The target was a metallophosphoesterase from Pseudomonadota.

Target sequence: MKILYCGDIVGRAGRNVIVKHLAEIKQKYHIDIVIANGENAAHGFGLTPGIADDLLNAGTDGLTTGNHIWQQREIYPYLDQNKKIVRPLNYPENLPGRGWQIIETAGKKVLFAQVLGRLFMPPVNSITEPLDNLLKLYTLGKNIDAILIDIHGEATSEKIALGYYLDGRVSLVAGTHTHVPTADARILPQKTGYITDVGMCGDFESVLGFEPQAPMDRLAEKLTVQNRLTPANSKEITLWGILIETASDGLCANITQIKETFPND

Starting minibinder sequence: DELPEDELDEDQLEERFSENSVLREAFNDSFVTYLVKNAKKLKEEGKASRENIYKLFDDFEDIIKKDYPKEFKKLFGR

Backbone model:
Amino acid sequence: MKILYCGDIVGRAGRNVIVKHLAEIKQKYHIDIVIANGENAAHGFGLTPGIADDLLNAGTDGLTTGNHIWQQREIYPYLDQNKKIVRPLNYPENLPGRGWQIIETAGKKVLFAQVLGRLFMPPVNSITEPLDNLLKLYTLGKNIDAILIDIHGEATSEKIALGYYLDGRVSLVAGTHTHVPTADARILPQKTGYITDVGMCGDFESVLGFEPQAPMDRLAEKLTVQNRLTPANSKEITLWGILIETASDGLCANITQIKETFPND
Amino acid sequence: DELPEDELDEDQLEERFSENSVLREAFNDSFVTYLVKNAKKLKEEGKASRENIYKLFDDFEDIIKKDYPKEFKKLFGR
Repeated sequence: MKILYCGDIVGRAGRNVIVKHLAEIKQKYHIDIVIANGENAAHGFGLTPGIADDLLNAGTDGLTTGNHIWQQREIYPYLDQNKKIVRPLNYPENLPGRGWQIIETAGKKVLFAQVLGRLFMPPVNSITEPLDNLLKLYTLGKNIDAILIDIHGEATSEKIALGYYLDGRVSLVAGTHTHVPTADARILPQKTGYITDVGMCGDFESVLGFEPQAPMDRLAEKLTVQNRLTPANSKEITLWGILIETASDGLCANITQIKETFPND
Repeated sequence: DELPEDELDEDQLEERFSENSVLREAFNDSFVTYLVKNAKKLKEEGKASRENIYKLFDDFEDIIKKDYPKEFKKLFGR
């Protein structure tokens, strides 16, 4: 089974690469399932039901979110009602939505979940305890055909450690949040696919998906700096993703980074 | 320039978010911290109904509106 995980969708540029070009990318690589991180899709900060529906209608089968999921209040009942979207598993379980979902297609079951990192981020619950509890219920190669874990975090040591912690129990551990694709895609010793950060979907003529001027002014400590980050939307739009192929046991047989760039029309 | 978010079109929303992005990020960090703490407390007290969970969101906005009215108006237009 070929499964694509798309990096953080940032603003209009990020939404547009999915809406306009995902179908072509799915055909090019013979992709069976697409999961995408929608955390920054609404103006760089969060996700709305309308934008989520647009991404799903464009051919994404599941959406992860991130630490900005609570910024768009209209998403709260949508999280409770939509079985194709998750919010971080290690938030309190009594908050809206669910931390994991199952995609059922062609007689296969694919579980996806997201956790937040805890270093250099606001405090949340334990990473490993809720994952261990989930994996007691869903065992790769027995009652679930693939398991994908998004680790949405700052600290690379925390993300890598989670990869090794889950090694052999899941199909993929994919890092998100930093928007910078890492050069460390690999198959771990027990056959779990791993990457520290998938990158982003958006305009790379930018600082992490945002127009460069304000970040440069802040770095230079200018006296008239405004609190302004504008999602970049210039000449080109790019999708970064991680593509895995699962073996019959649901472990990772092949892992490839995908970079696709198009004119921003 | 201080219209409620639900009255803004997508271009106006993008401008509102762009103009206040650093403040909005600080608001998000405080909000997440508040939600995590108080959702746990509601569960421990046996009061974690969906209604009480949604009330946490309103309660936090009321705190910010009362204590930081200028910042609240910049973010939400009310």

All the structures and binding outcomes here were computed, and none was measured.

In the first trial, Ser21→Asp with Arg50→Trp, the predicted interaction with the target was weakened. The binder's Ser21 had rested against target Phe45 and Leu229, while its Arg50 formed a salt bridge with target Asp80. The variant could not be placed reliably on the target. Burying a charge or losing the bridge may have been responsible, and the starting design was kept.

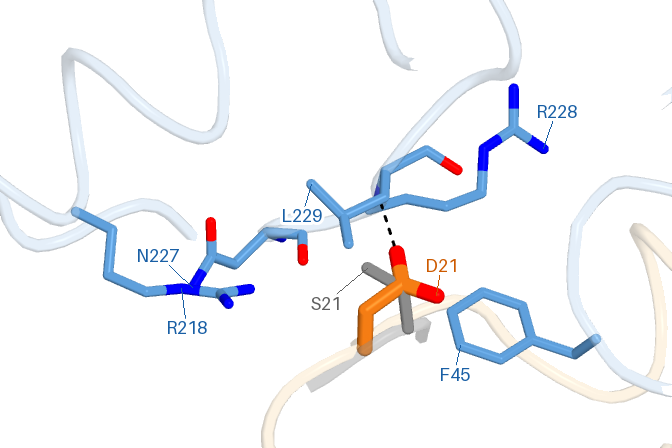
Ser21→Asp, with the old side chain in gray, the new one in orange, and target residues including Phe45 and Leu229 in blue. Throughout, dashed lines are the polar contacts of just the one model drawn; the description keeps to bonds found in a majority of the models.

After Ser18→Ala and Asn28→His, predicted binding remained comparable. Ala18 gave up a side-chain hydrogen bond to target Leu229 but kept the bond between their backbones. His28, like the asparagine, bonded to the backbone of target Asn67, so little seemed to have been lost. Neither swap was kept from this trial.

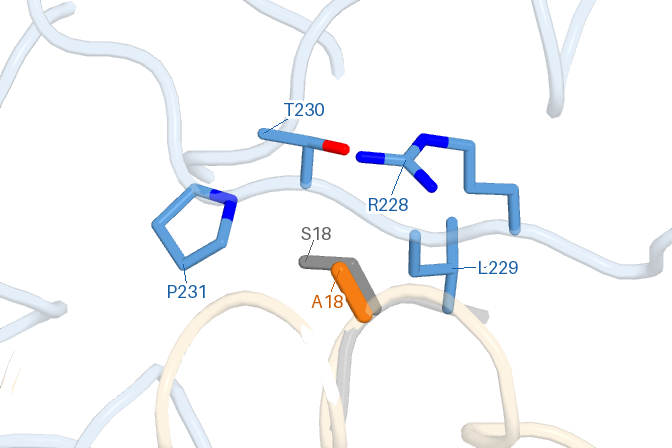
Ser18→Ala beside target Arg228, Leu229 and Thr230.

Ser18→Ala paired with Ser21→Ala made computed binding stronger. Both serine hydroxyls had bonded to the backbone of target Leu229, but apparently were dispensable. Ala21 still lay against target Phe45 and Leu229, and its backbone gained a hydrogen bond to that of target Asn227. This became the best design so far.

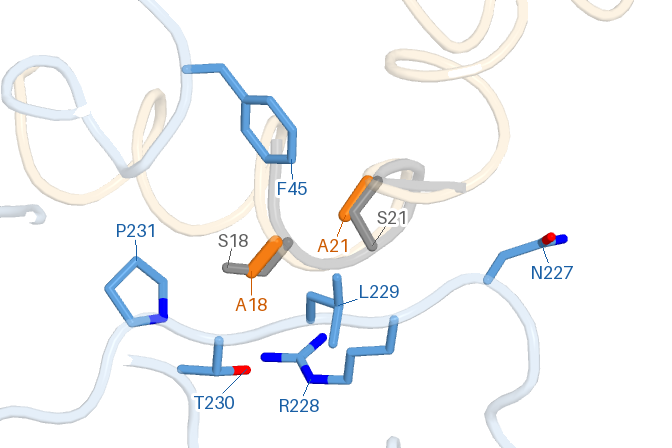
Ser18→Ala and Ser21→Ala with target Phe45, Asn227, Leu229 and Thr230.

Bearing Glu19→Arg and Ala21→Gly, the binder was predicted to bind more strongly. Binder position 19 only grazed the target, before and after. Gly21 lost the alanine's packing but held the backbone bond to target Asn227, and the binder's Val22 settled against target Arg218 and Leu229. Removing the methyl group may have let the helix sit closer, though neither swap was tested alone. Both were carried forward.

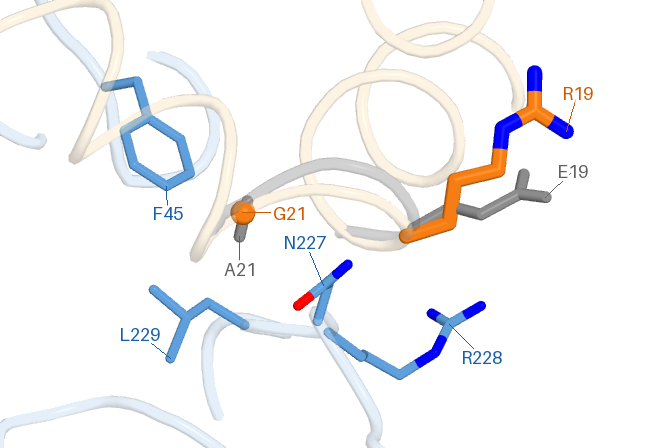
Ala21→Gly and Glu19→Arg near target Phe45, Asn227, Arg228 and Leu229.

In the variant with Val22→Pro and Phe57→Arg, the modelled interaction was preserved. Pro22 packed much like valine but, lacking an amide hydrogen, lost the backbone bond to target Asn227. Arg57 traded aromatic packing for hydrogen bonds to target Tyr76 and the backbone of Trp70 and Gln71, while approaching the like-charged target Arg73. Gains and costs may have cancelled, and the pair was set aside.

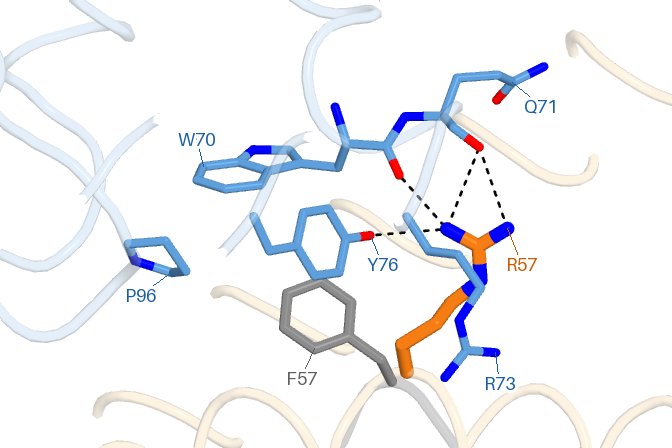
Phe57→Arg among target Trp70, Gln71, Arg73 and Tyr76.

With Ala39→Gly and Glu61→Gly, predicted binding deteriorated sharply. Ala39 had nestled against target Pro92 and Leu95, its backbone bonded to target Asn94, whereas glycine hardly reached this loop. The other swap erased a salt bridge to target Arg73. Glycine's flexibility may also have loosened both helices, and both swaps were dropped.

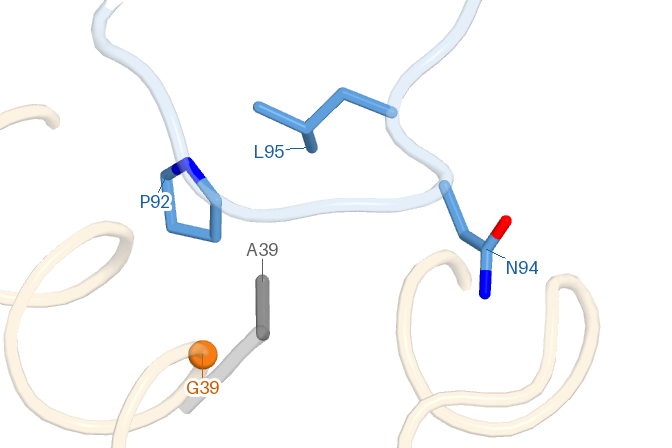
Ala39→Gly beside target Pro92, Asn94 and Leu95.

Glu15→Pro with Glu61→Trp made computed binding weaker. The glutamates had paired with target Arg228 and Arg73, respectively, and neither replacement found a firm partner. The binder's Asp11 also lost its bridge to target Arg12, perhaps because proline disturbed the first helix. The best design so far stood.

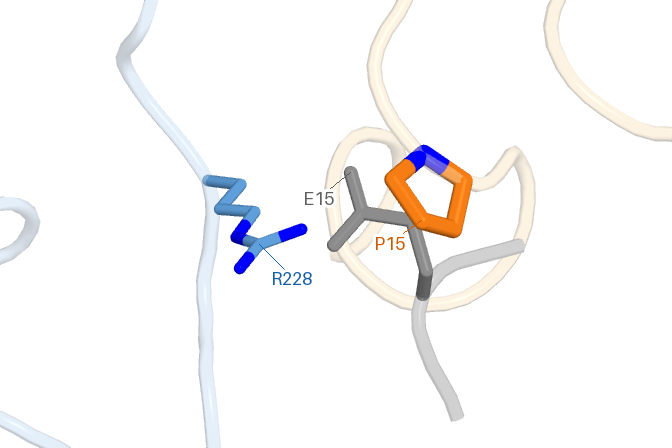
Glu15→Pro next to target Arg228.

Carrying Glu25→Ser and Ala48→Arg, the binder was expected to bind less strongly. Serine seemed too short to reproduce the glutamate's packing against target Phe45 and hydrogen bond to target His68. Arg48 gained a salt bridge with target Glu93, but the binder's Leu35, Val36 and Ala39 all lost contacts. Neither swap was retained.

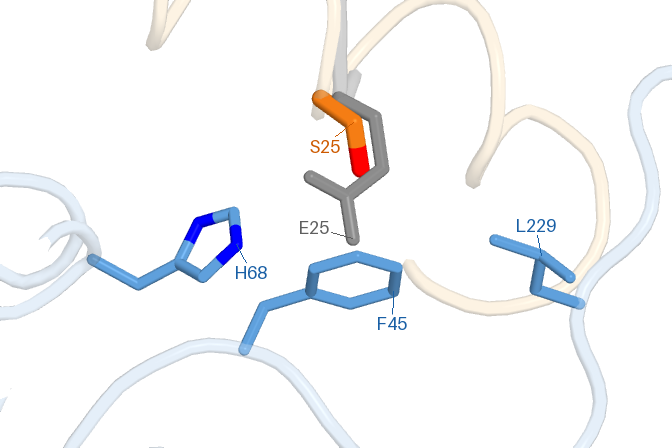
Glu25→Ser with target Phe45, His68 and Leu229.

In the trial of Asn28→Ile and Leu35→Phe, the predicted interaction was weakened. Isoleucine's nonpolar side chain could not replace the hydrogen bonds to target Gln71 and the backbone of Asn67. Phe35 reached beyond target Trp70 to Leu95 and Pro96, but the binder's Phe57 lost touch with that tryptophan, possibly through crowding. The pair was discarded.

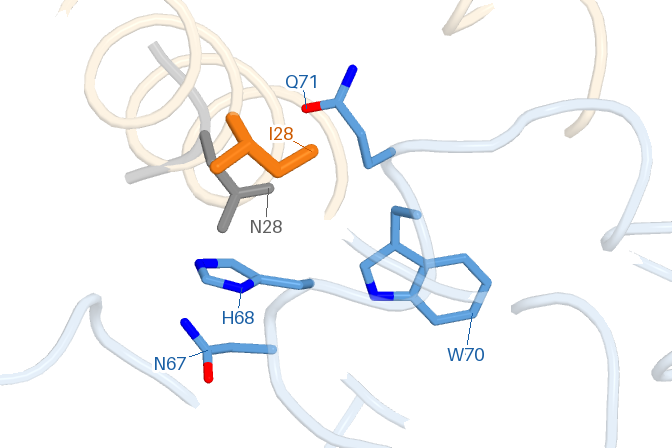
Asn28→Ile among target Asn67, His68, Trp70 and Gln71.

After Asp29→Phe and Arg50→Tyr, modelled binding deteriorated. Phe29 added contact with target Met121, but Tyr50 lost both the bridge to target Asp80 and the hydrogen bond to the backbone of target Asn94. Together with the first trial, this suggested that Arg50 mattered, although it was never changed alone. Neither swap went forward.

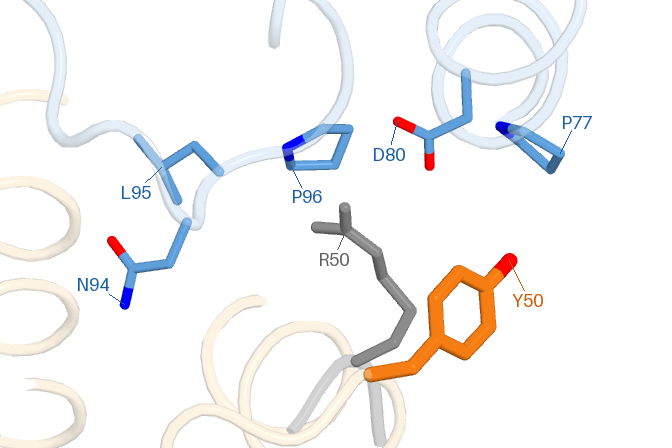
Arg50→Tyr near target Asp80, Asn94 and Leu95.

Phe17→Tyr with Phe57→Arg made predicted binding stronger. Tyr17 kept the ring's contacts with target His43, Phe45 and Gln72 and added a hydrogen bond to that glutamine. Arg57 again bonded to target Tyr76 and the backbone of Trp70 and Gln71. Since it had brought no net gain alongside Pro22, either the tyrosine helped here or the proline had masked a benefit. Both swaps entered the best design so far.

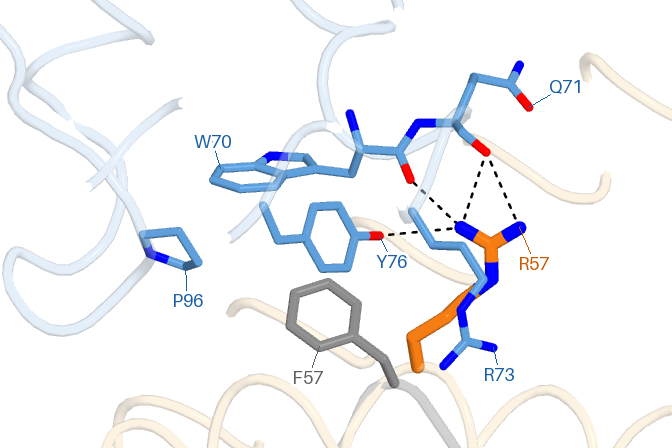
Phe57→Arg with target Trp70, Gln71, Arg73, Tyr76 and Pro96.

Bearing Lys40→Tyr and Ile53→His, the binder was predicted to bind far less strongly. Tyr40 preserved the lysine's contacts with target Pro92 and Asn125. His53, however, left the nonpolar surface of target Leu95 and Pro96 and hydrogen-bonded to target Asn94, probably a poor exchange for hydrophobic packing. The pair was dropped.

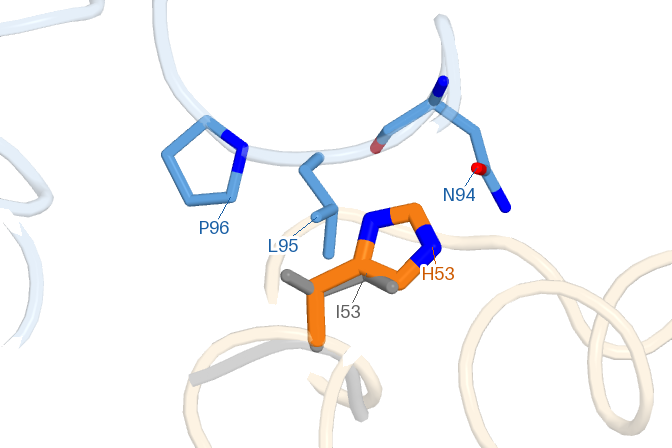
Ile53→His beside target Asn94, Leu95 and Pro96.

In the Glu10→Thr and Asp58→Gln variant, the computed interaction was greatly weakened. Thr10 lost the salt bridges to target Arg12 and Arg15, and Gln58 offered target Arg73 a neutral hydrogen bond in place of a bridge. These arginines appeared to favor acidic partners, and both acids stayed.

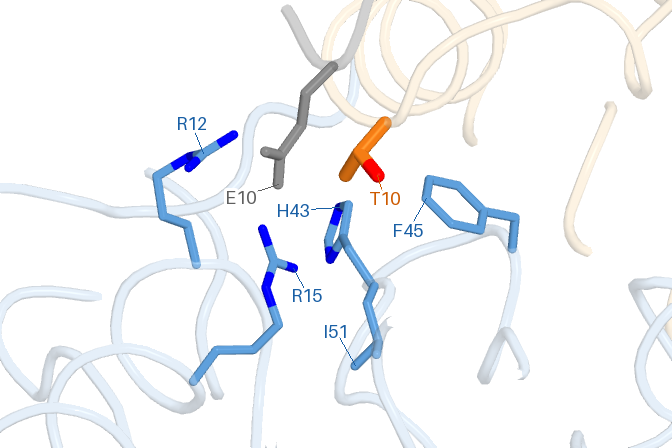
Glu10→Thr near target Arg12, Arg15 and Ile51.

Following Ala39→Leu and Ile53→Tyr, predicted binding deteriorated markedly. Leu39 lost the backbone hydrogen bond to target Asn94, Tyr53 no longer lay against target Leu95 and Pro96, and the binder's Val36 and Lys40 shed contacts too. The added bulk may have pushed this target loop away. Neither swap was kept.

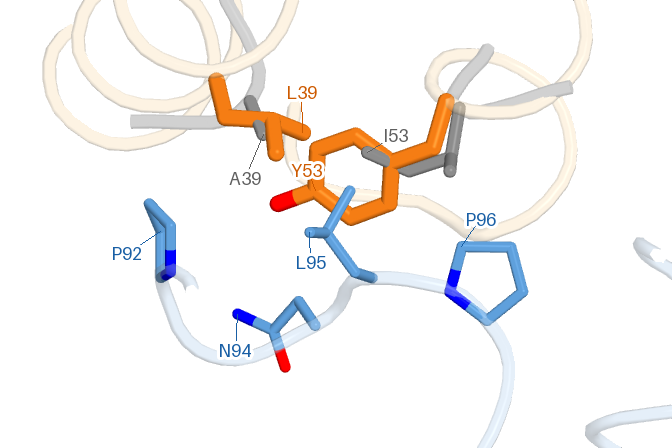
Ala39→Leu and Ile53→Tyr with target Pro92, Asn94, Leu95 and Pro96.

Thr33→Tyr with Lys40→Tyr made little difference to modelled binding. Tyr33 gained contact with target Pro123, while the binder's Asn28 and Asp29 lost some packing. Tyr40 again matched the lysine's contacts, and its being tolerated here pointed to Ile53→His as the likelier cause of the large drop in that earlier pairing. The best design so far was unchanged.

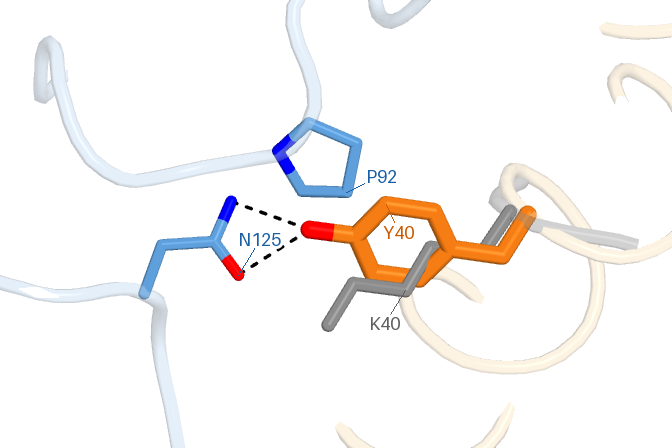
Lys40→Tyr beside target Pro92 and Asn125.

With Asp29→Asn and Lys43→Ala, the binder was expected to bind about as strongly. Asn29 still touched target Pro122, a contact needing no charge. Ala43 gave up the salt bridge to target Glu93, suggesting that not every bridge carried equal weight. These swaps were not adopted.

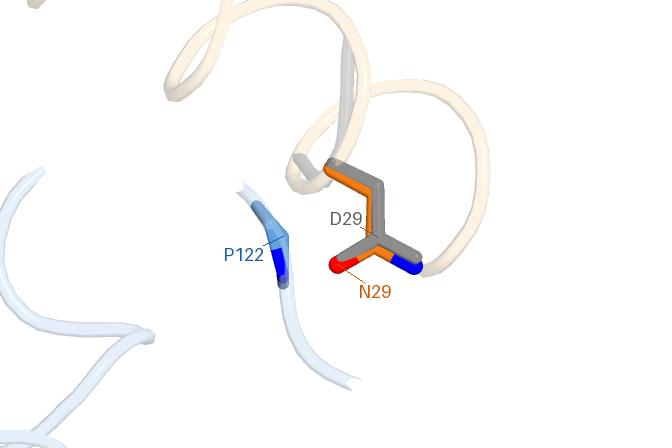
Asp29→Asn next to target Pro122.

In the Glu10→Asp and Glu14→Trp variant, the predicted interaction was weakened. The shorter Asp10 still paired with target Arg12 but no longer with Arg15. Trp14 lay against target His43 and Pro231 at the cost of another bridge to Arg12. The extra packing apparently did not repay the lost charge pairing, and both swaps were dropped.

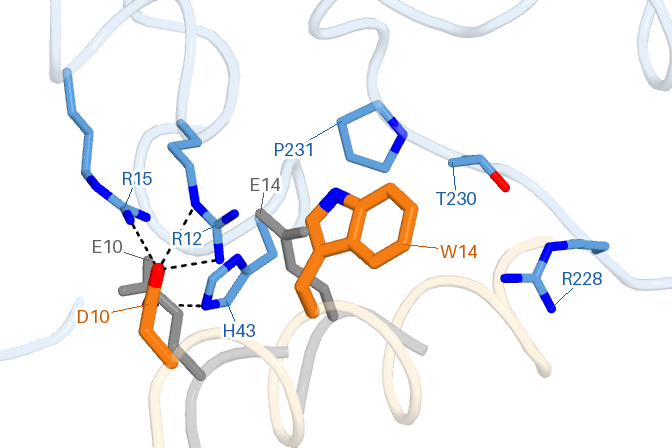
Glu14→Trp and Glu10→Asp with target Arg12, Arg15, His43 and Pro231.

The best design overall came from the eleventh trial and was predicted to bind far better than the start. It carried Phe17→Tyr, Ser18→Ala, Glu19→Arg, Ser21→Gly (by way of alanine) and Phe57→Arg.

Final sequence: DELPEDELDEDQLEERYARNGVLREAFNDSFVTYLVKNAKKLKEEGKASRENIYKLRDDFEDIIKKDYPKEFKKLFGR

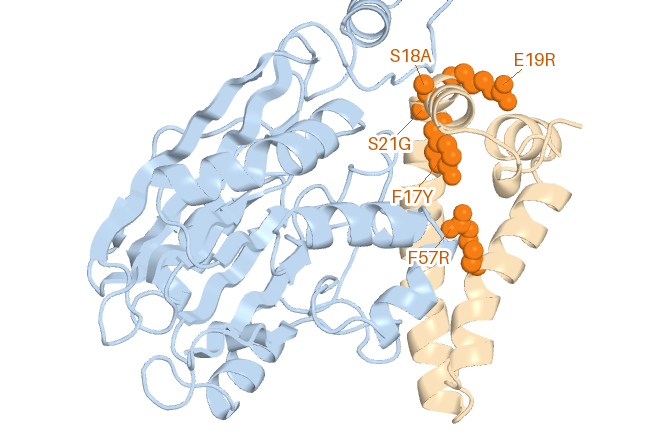
The final complex, with the target in pale blue, the binder in pale orange, and side chains that differ from the start as orange spheres.

Taken together, the predictions favored acids facing the target's arginines: binder Glu10 and Glu14 near Arg12 and Arg15, Glu15 at Arg228, and Asp58 and Glu61 at Arg73. They favored an aromatic ring with a hydroxyl at binder position 17, and small residues at 18 and 21, where the backbone bonded to target Leu229 and Asn227. Binder positions 25 and 28 suited polar side chains able to reach target His68 and Asn67. Around target Leu95, the preference was for a compact alanine at binder position 39 and a hydrophobic isoleucine at 53. Arginine suited binder position 50, opposite target Asp80, and was at least compatible with 57.

Because the swaps came in pairs, these assignments remained inferences. What the predictions most disfavored were pairs that neutralized binder positions 10 and 58, put glycine at 39 and 61, or brought bulky or polar groups into the close fit at 39 and 53.